Residue changes at the interface of a minibinder for a phospholipase D-like protein

The target is a phospholipase D-like domain-containing protein from Brevibacterium, and the binder is an 87-residue minibinder. The structures here are models, and the effects on binding, however plausible, are predictions that nobody has tested at the bench.

Target sequence: MRLITDPAAWIERAFADPDEDVILASPHVVHAFSQRIAEAAAGSARTWAVVTTIDPVAVVRGSLSIDGLQLLLDADLQLQHVDRLRTHCLFVGRRALLGSANLGRADERAVYLDGEEAAAENLASPMELAVELTEDELAEAWAQISRRRSVVVDAQDLDWLRAQVREA

Starting binder sequence: GLKMLKYKGEISAATKKDLEKYVKKNRKRAEGRKDLKIDFKEIEPSKDEDGNKAYVVYADIEIDELDANKLLFLLQGPKATVRIREV

The predicted pose of the binder on its target:
């Protein structure tokens, strides 16, 4: 089945006993998800990697966590930057999940079109849909992401990012 | 699959220590796997694009055809420049 109505369950099954390489491509990598990734990677002998956009604005907005990224580096995950990444895709071996905007976010208040924040009562079970990619779609999605130049991120890059956010 | 594709790898870094760390990590990554085999040659002195002192290691790589499109990404590392070509 290609439509996934419970992406969180799909992700948790993929992380529970991973014997495949894992690559997350997402502009959203919050602290809580970084912790979950690091925990899952610690139980795996495979390569775990995160591709994101290192962007001070995303940090200020709360969609990217510097402490989370540091935790990934400390756990020896491969961390890479691609400019203006706008997609959310999780590759687990020869399977992939596309379209979960919440892959790297903690529950946050929703903002309506007029800027009003939604009530917190909808945080327990957010509506989220995703698609499990076919093998051919996975290959094409990877080709699109890997066509962009990526840069390996190290601790000095995170120090730079901290400095940028302090000055904002 | 059972079909293995073959690549030649060229990995360079500014210092020998960076390249030794790269080789150690990637040997461990490939250890015990039937779907990925990497045979690193000896590290040699080299020059970068600007003529500055550098080091290079060549590798013979075999990878499952189904994983080959991710090979270049998987081989990335800090302070290392990686080039591969299929043979």
């Amino acid at each position: 089945m290609r439509l996934i109505t419970d992406p969180a369950a799909w992700i948790e099954r993929a992380f529970a006993d991973p014997d495949e390489d894992v690559i997350l491509a997402s502009p959203h990598v919050v602290h809580a998800f970084s912790q979950r990734i690091a925990e899952a990677a610690a139980g795996s002998a495979r390569t775990w990697a995160v591709v994101t956009t290192i962007d001070p604005v995303a940090v200020v907005r709360g969609s990217l966590s510097i402490d989370g990224l540091q935790l990934l580096l400390d756990a020896d995950l491969q961390l890479q930057h691609v400019d203006r990444l706008r997609t959310h895709c999780l590759f687990v071996g020869r399977r992939a999940l596309l379209g979960s905007a919440n892959l790297g976010r903690a529950d946050e208040r929703a903002v309506y079109l007029d800027g009003e924040e939604a009530a917190a009562e909808n945080l327990a079970s957010p509506m989220e849909l995703a698609v499990e990619l076919t093998e051919d779609e996975l290959a094409e999605a990877w080709a699109q992401i890997s066509r962009r130049r990526s840069v390996v991120v190290d601790a000095q890059d995170l120090d730079w990012l901290r400095a940028q956010v302090r000055e904002a | 699959g059972l079909k293995m594709l073959k690549y030649k790898g060229e990995i360079s870094a500014a210092t020998k220590k960076d390249l030794e760390k790269y080789v150690k990590k990637n040997r461990k990554r490939a250890e015990g796997r039937k779907d990925l085999k990497i045979d690193f040659k000896e590290i040699e002195p080299s020059k970068d694009e600007d003529g500055n002192k550098a080091y290079v290691v060549y590798a013979d790589i075999e990878i499952d055809e189904l994983d080959a499109n991710k090979l270049l990404f998987l081989l990335q590392g800090p302070k290392a420049t990686v080039r591969i070509r299929e043979v």

In the starting model, the binder laid two helices and the loop after the second across a mixed surface of the target. F73, on helix 2, sat among the target's I23, A49, V51, Q80 and W142, with K70 beside it on I23 and W142. Charged pairs ringed this patch: binder K25 with target D76, R33 with D21, D35 with R46, and both D64 and D67 with R94. R29 hydrogen-bonded to T47, while Q76 and P78, in the loop, rested on Q80 and V152. Each step below was compared with the parent sequence, meaning the best design up to that point.

1. The first step combined K70->Q/Q76->M. Binder K70, on helix 2, lay against the target's I23 and W142, and Q76, in the following loop, lay against Q80. Taken alone, the K70->Q/Q76->M variant may well bind the target far less tightly than the parent sequence, which stayed unchanged. The model gave no dependable placement for either new side chain, so the contacts cannot explain the result or divide it between the two changes.

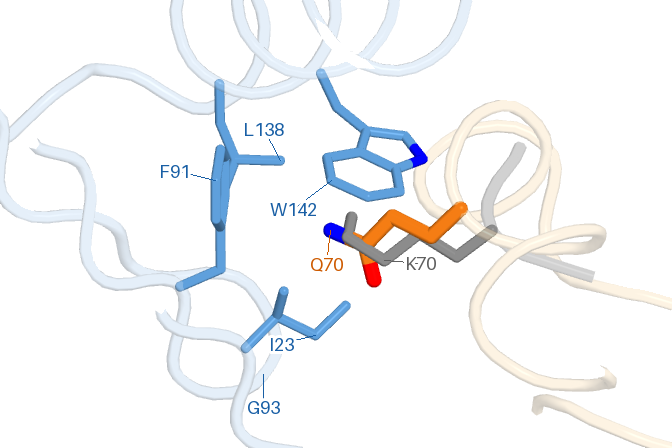
Close-up of K70->Q, with the old side chain in gray, the new one in orange, and target residues I23, F91, G93, L138 and W142 in blue. Each close-up shows one of several predicted models, with close polar atoms joined by dashes; the text goes by what most predictions agree on, which may be fewer bonds.

2. The second step combined Q76->K/P78->A, both in the loop after helix 2. Q76 rested on the target's Q80 and P78 on V152. The predicted grip of the Q76->K/P78->A variant on the target tightened, and it became the parent sequence. K76 now hydrogen-bonded to S150, through both that residue's side chain and its backbone, and its own backbone bonded to Q78. A78 stayed on V152. The added polar contacts of lysine may have helped, but the two changes were not separated.

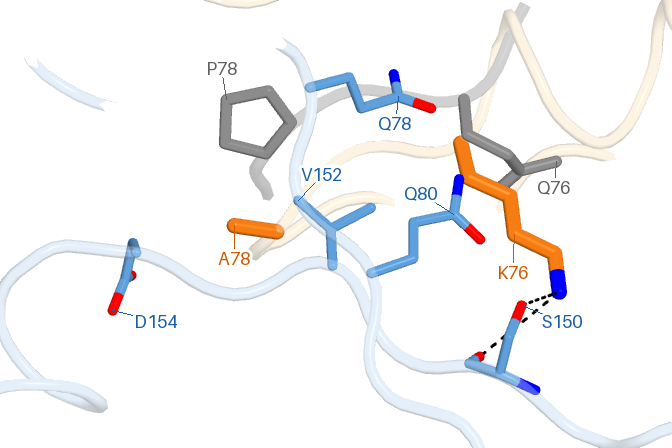
Close-up of Q76->K/P78->A, with target residues Q78, Q80, S150, V152 and D154.

3. Next came R29->S on helix 1. In the parent model, R29 made only light contact with the target's T47 and Q78. Applied to this binder, R29->S was predicted to be detrimental to binding the target, and the parent sequence was kept. S29 grazed T47 alone. Serine is shorter and uncharged, so lost reach is a likely reason.

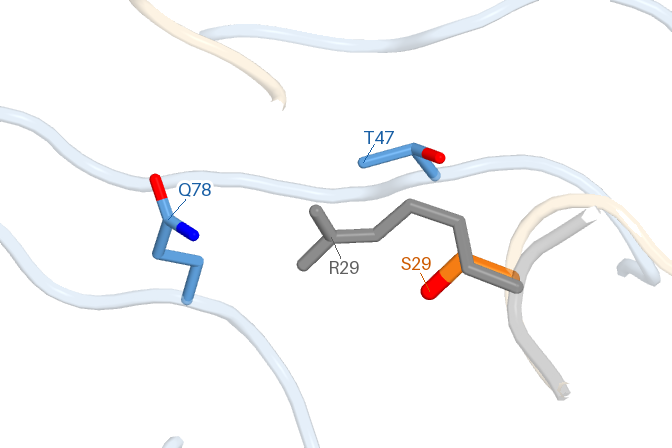
Close-up of R29->S, with target residues T47 and Q78.

4. This step made N69->E on helix 2. N69 lay against the target's W142 and hydrogen-bonded to it through its own backbone. The N69->E binder was predicted to be tighter than the parent sequence, and it was carried forward. E69 kept the backbone bond but lost the packing on W142. Elsewhere, binder K25 gave up its salt bridge with D76, and both K25 and R29 now hydrogen-bonded to Q78, while F73 moved off I23 and A49. These gains and losses do not clearly account for the improvement.

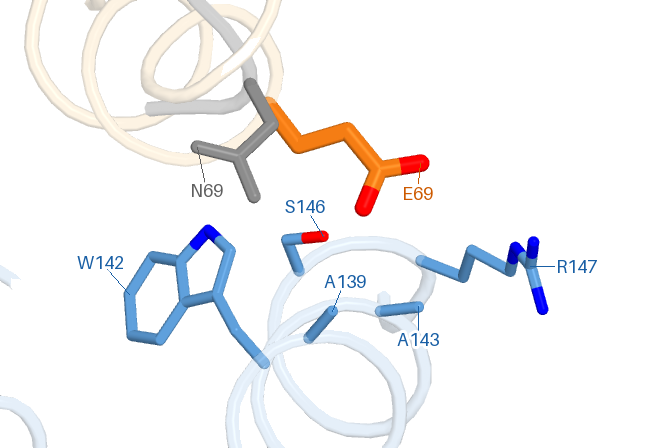
Close-up of N69->E, with target residues A139, W142, A143, S146 and R147.

5. The change here was L66->A, on helix 2, where L66 packed against the target's R94. Taken alone, the L66->A variant may well bind the target about as tightly as the parent sequence, which was retained. A66 made only slight contact with R94, and binder L74 shifted from T47 to I23. The leucine's packing on R94 probably contributes little.

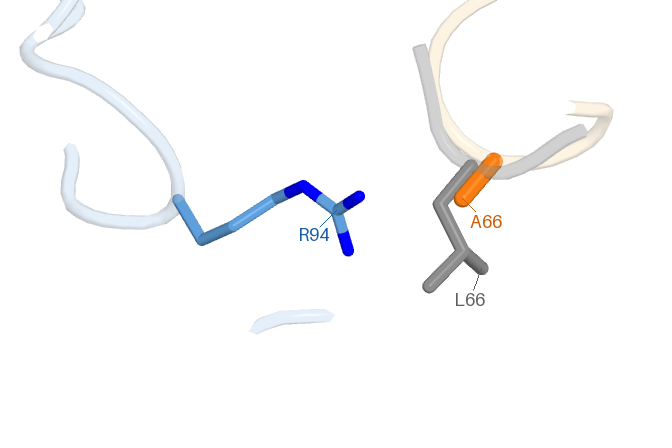
Close-up of L66->A, with target residue R94.

6. This step made L74->I, near the end of helix 2. L74 packed on the target's T47, and its backbone hydrogen-bonded to Q78. The predicted grip of the L74->I variant on the target loosened greatly, and the parent sequence stood. I74 kept the backbone bond but lost T47. Binder K25 returned to D76, and the hydrogen bonds from K25 and R29 to Q78 disappeared. Since isoleucine is just as greasy as leucine, side-chain shape may be what matters here.

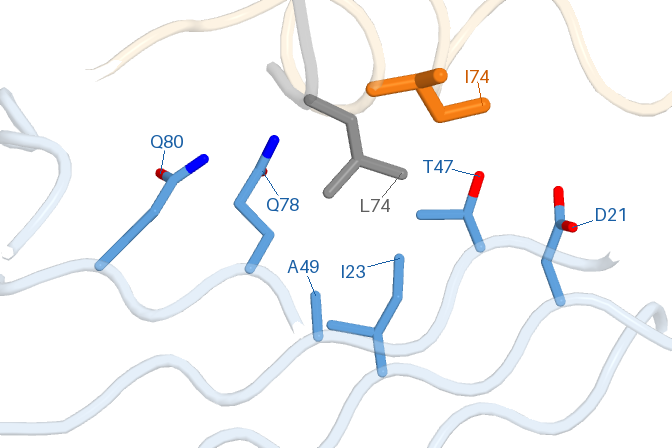
Close-up of L74->I, with target residues D21, I23, T47, A49, Q78 and Q80.

7. Two changes were joined, K70->A/K79->R. K70 packed on the target's I23 and W142; K79, in the loop after helix 2, formed a salt bridge with D154 and a hydrogen bond with Q156. Applied to this binder, K70->A/K79->R was predicted to be detrimental to binding the target, so the parent sequence did not change. A70 only brushed I23 and W142, whereas R79 kept both of the lysine's contacts and also packed on Q156. The loss of bulk at position 70 is the likelier cost, though this pair alone cannot prove it.

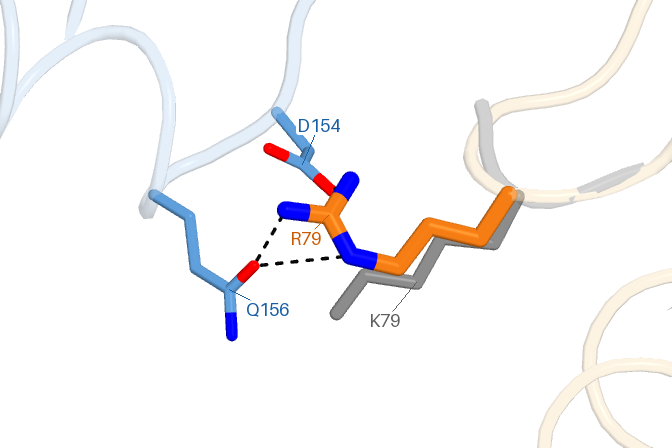
Close-up of K79->R, with target residues D154 and Q156.

8. K79->R was then made by itself, with K70 left in place. As before, K79 paired with the target's D154 and hydrogen-bonded to Q156. The K79->R binder was predicted to be tighter than the parent sequence and replaced it. R79 held those contacts and added a salt bridge with D157, a sensible gain for a positive side chain beside two acids. Set against the previous step, this suggests that K70->A did the harm there.

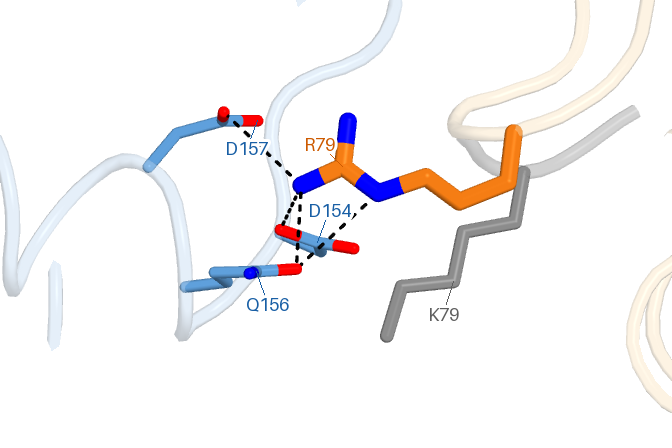
Close-up of K79->R, with target residues D154, Q156 and D157.

9. The change was F73->L on helix 2. F73 packed on the target's V51, Q80, V82, W142, I145, S146 and S150, and its backbone hydrogen-bonded to Q80. Taken alone, the F73->L variant may well bind the target less tightly than the parent sequence, which was kept. L73 touched only Q80 and W142, and the backbone bond was gone. Leucine is smaller and lacks the aromatic ring, so it probably fills this patch poorly.

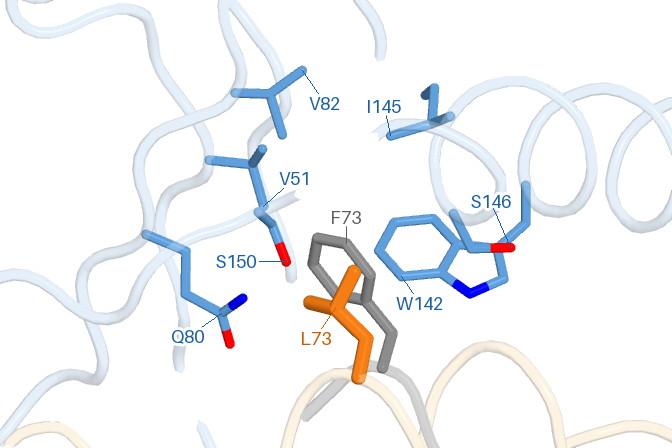
Close-up of F73->L, with target residues V51, Q80, V82, W142, I145, S146 and S150.

10. This step made R33->Q, in the loop after helix 1. R33 formed a salt bridge with the target's D21 and a hydrogen bond with T47, despite sitting near the like-charged R46. The predicted grip of the R33->Q variant on the target loosened, and the parent sequence remained. Q33 touched R46 and T47 only lightly, and binder K70 lost its own salt bridge with D21. A neutral glutamine cannot replace the charge pairing with D21, which is a likely reason.

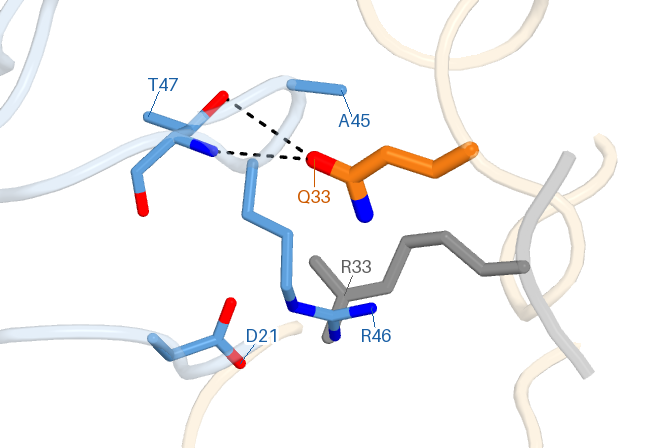
Close-up of R33->Q, with target residues D21, A45, R46 and T47.

11. R33->K/A78->E followed. R33 had the contacts just described, and A78 packed on the target's V152 and D154. Applied to this binder, R33->K/A78->E was predicted to be strongly detrimental to binding the target, and the parent sequence was unchanged. K33 was left near R46, without D21 or T47, while E78 still packed on V152 and D154 but put a negative charge beside the acidic D154. Unfavorable charge placement may explain the loss; how much each change cost is unknown.

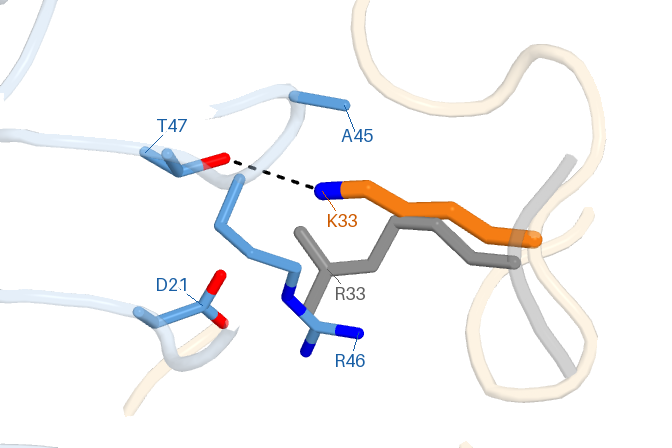
Close-up of R33->K, with target residues D21, A45, R46 and T47.

12. The pair here was K70->L/G77->Y. K70 packed on the target's D21, I23 and W142 and formed a salt bridge with D21; G77, in the loop, barely met V152. The K70->L/G77->Y binder was predicted to be much looser than the parent sequence, which was kept. L70 still packed on I23 and W142 but could not pair with D21. Y77 gained contact with Q78, Q80 and V152, yet binder F73 lost its backbone bond to Q80. The missing charge at position 70 may have hurt, but the tyrosine's share cannot be separated.

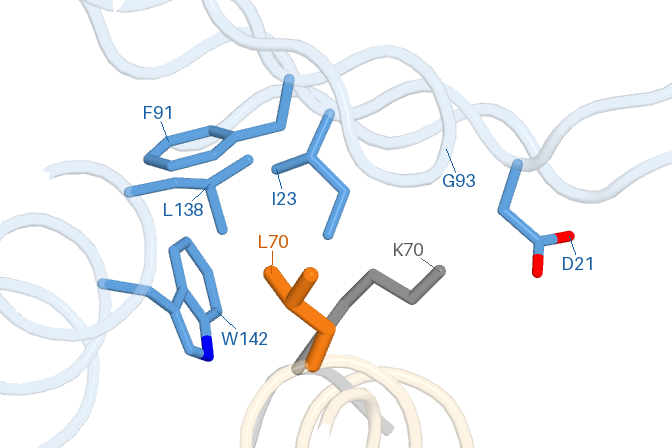
Close-up of K70->L, with target residues D21, I23, F91, G93, L138 and W142.

13. R29->A returned to helix 1, where R29 now hydrogen-bonded to the target's T47 and Q78. Taken alone, the R29->A variant may well bind the target far less tightly than the parent sequence, which stayed in place. A29 only skimmed A45 and T47. Binder K25 lost its bond to Q78, K28 its salt bridge with D76, and D35 its salt bridge with R46. Alanine has no polar group with which to replace the arginine's hydrogen bonds, a probable part of the cost.

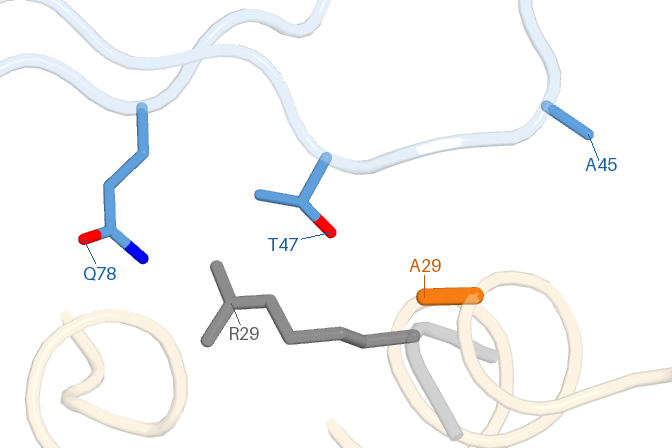
Close-up of R29->A, with target residues A45, T47 and Q78.

14. This step joined D35->E/E69->A. D35, in the loop after helix 1, formed a salt bridge with the target's R46 but sat near the like-charged D21; E69 packed on A143 and hydrogen-bonded to its backbone. The predicted grip of the D35->E/E69->A variant on the target tightened, and it became the parent sequence. E35 kept R46 and was no longer close to D21, while A69 packed on W142. Relief from the repulsion at D21 may have helped, though neither change was tested singly.

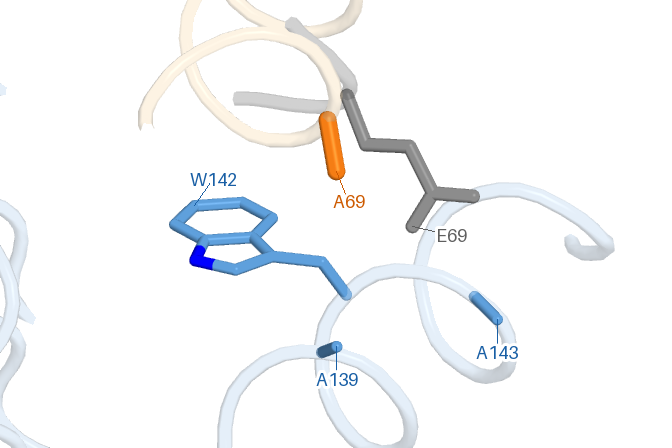
Close-up of E69->A, with target residues A139, W142 and A143.

15. The last step made D67->V on helix 2, where D67 formed a salt bridge with the target's R94. Applied to this binder, D67->V was predicted to be strongly detrimental to binding the target, and the parent sequence was retained. V67 found no steady partner on the target, and binder R33 lost its hydrogen bond to T47. Valine carries no charge to pair with R94, which is the likely reason.

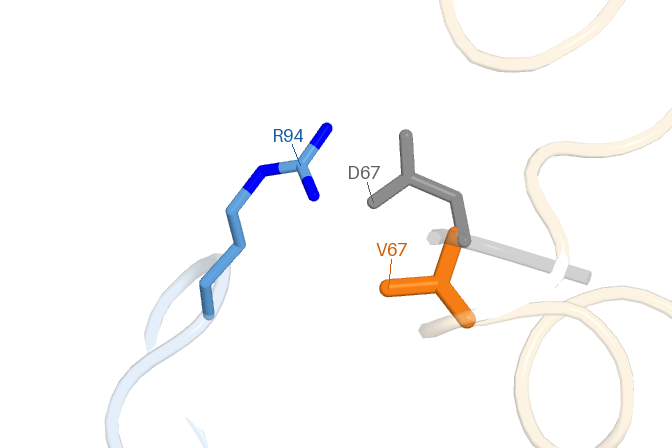
Close-up of D67->V, with target residue R94.

The best design overall was therefore the one from step 14, predicted to bind far more tightly than the starting design. It carries D35->E, N69->A, Q76->K, P78->A and K79->R.

Final binder sequence: GLKMLKYKGEISAATKKDLEKYVKKNRKRAEGRKELKIDFKEIEPSKDEDGNKAYVVYADIEIDELDAAKLLFLLKGARATVRIREV

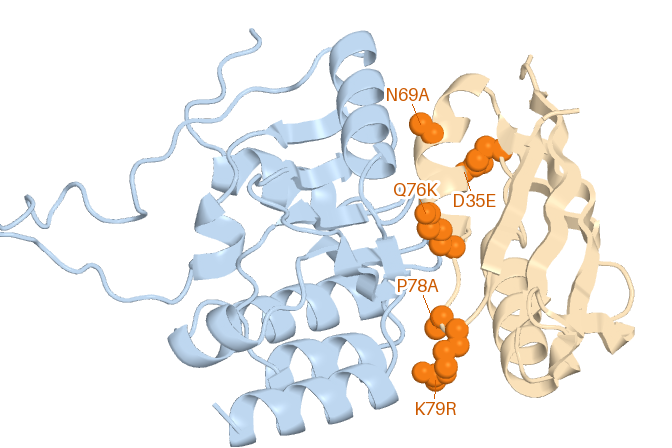
The whole final complex, with the target in pale blue, the binder in pale orange, and the side chains that differ from the start shown as orange spheres.

What this target wants from a binder, as far as the predictions go, is a snug greasy center with well-matched charges around it. At the center they favor phenylalanine at 73, against the target's V51, Q80, V82, W142 and I145, and leucine at 74; even leucine and isoleucine, respectively, were poor substitutes.

Around that center, they favor arginine at 29 to reach T47 and Q78, arginine at 33 to pair with D21, and arginine at 79 to meet D154 and Q156. Lysine at 70 appears to serve twice, packing on I23 and W142 and pairing with D21, though every replacement there was tested alongside another change. An acid at 67 suits R94. An acid at 35 suits R46, with glutamate perhaps better than aspartate.

Lysine at 76 and a small residue at 78 also look favorable, again with some doubt because they arrived together. Positions 66 and 69 seem more forgiving.

The predictions advise against shortening or neutralizing the arginines at 29 and 33, removing the acid at 67, or trimming the aromatic ring at 73. They also give reason for caution about placing an acid near D154 or a bulky residue at 77, although neither was tested alone.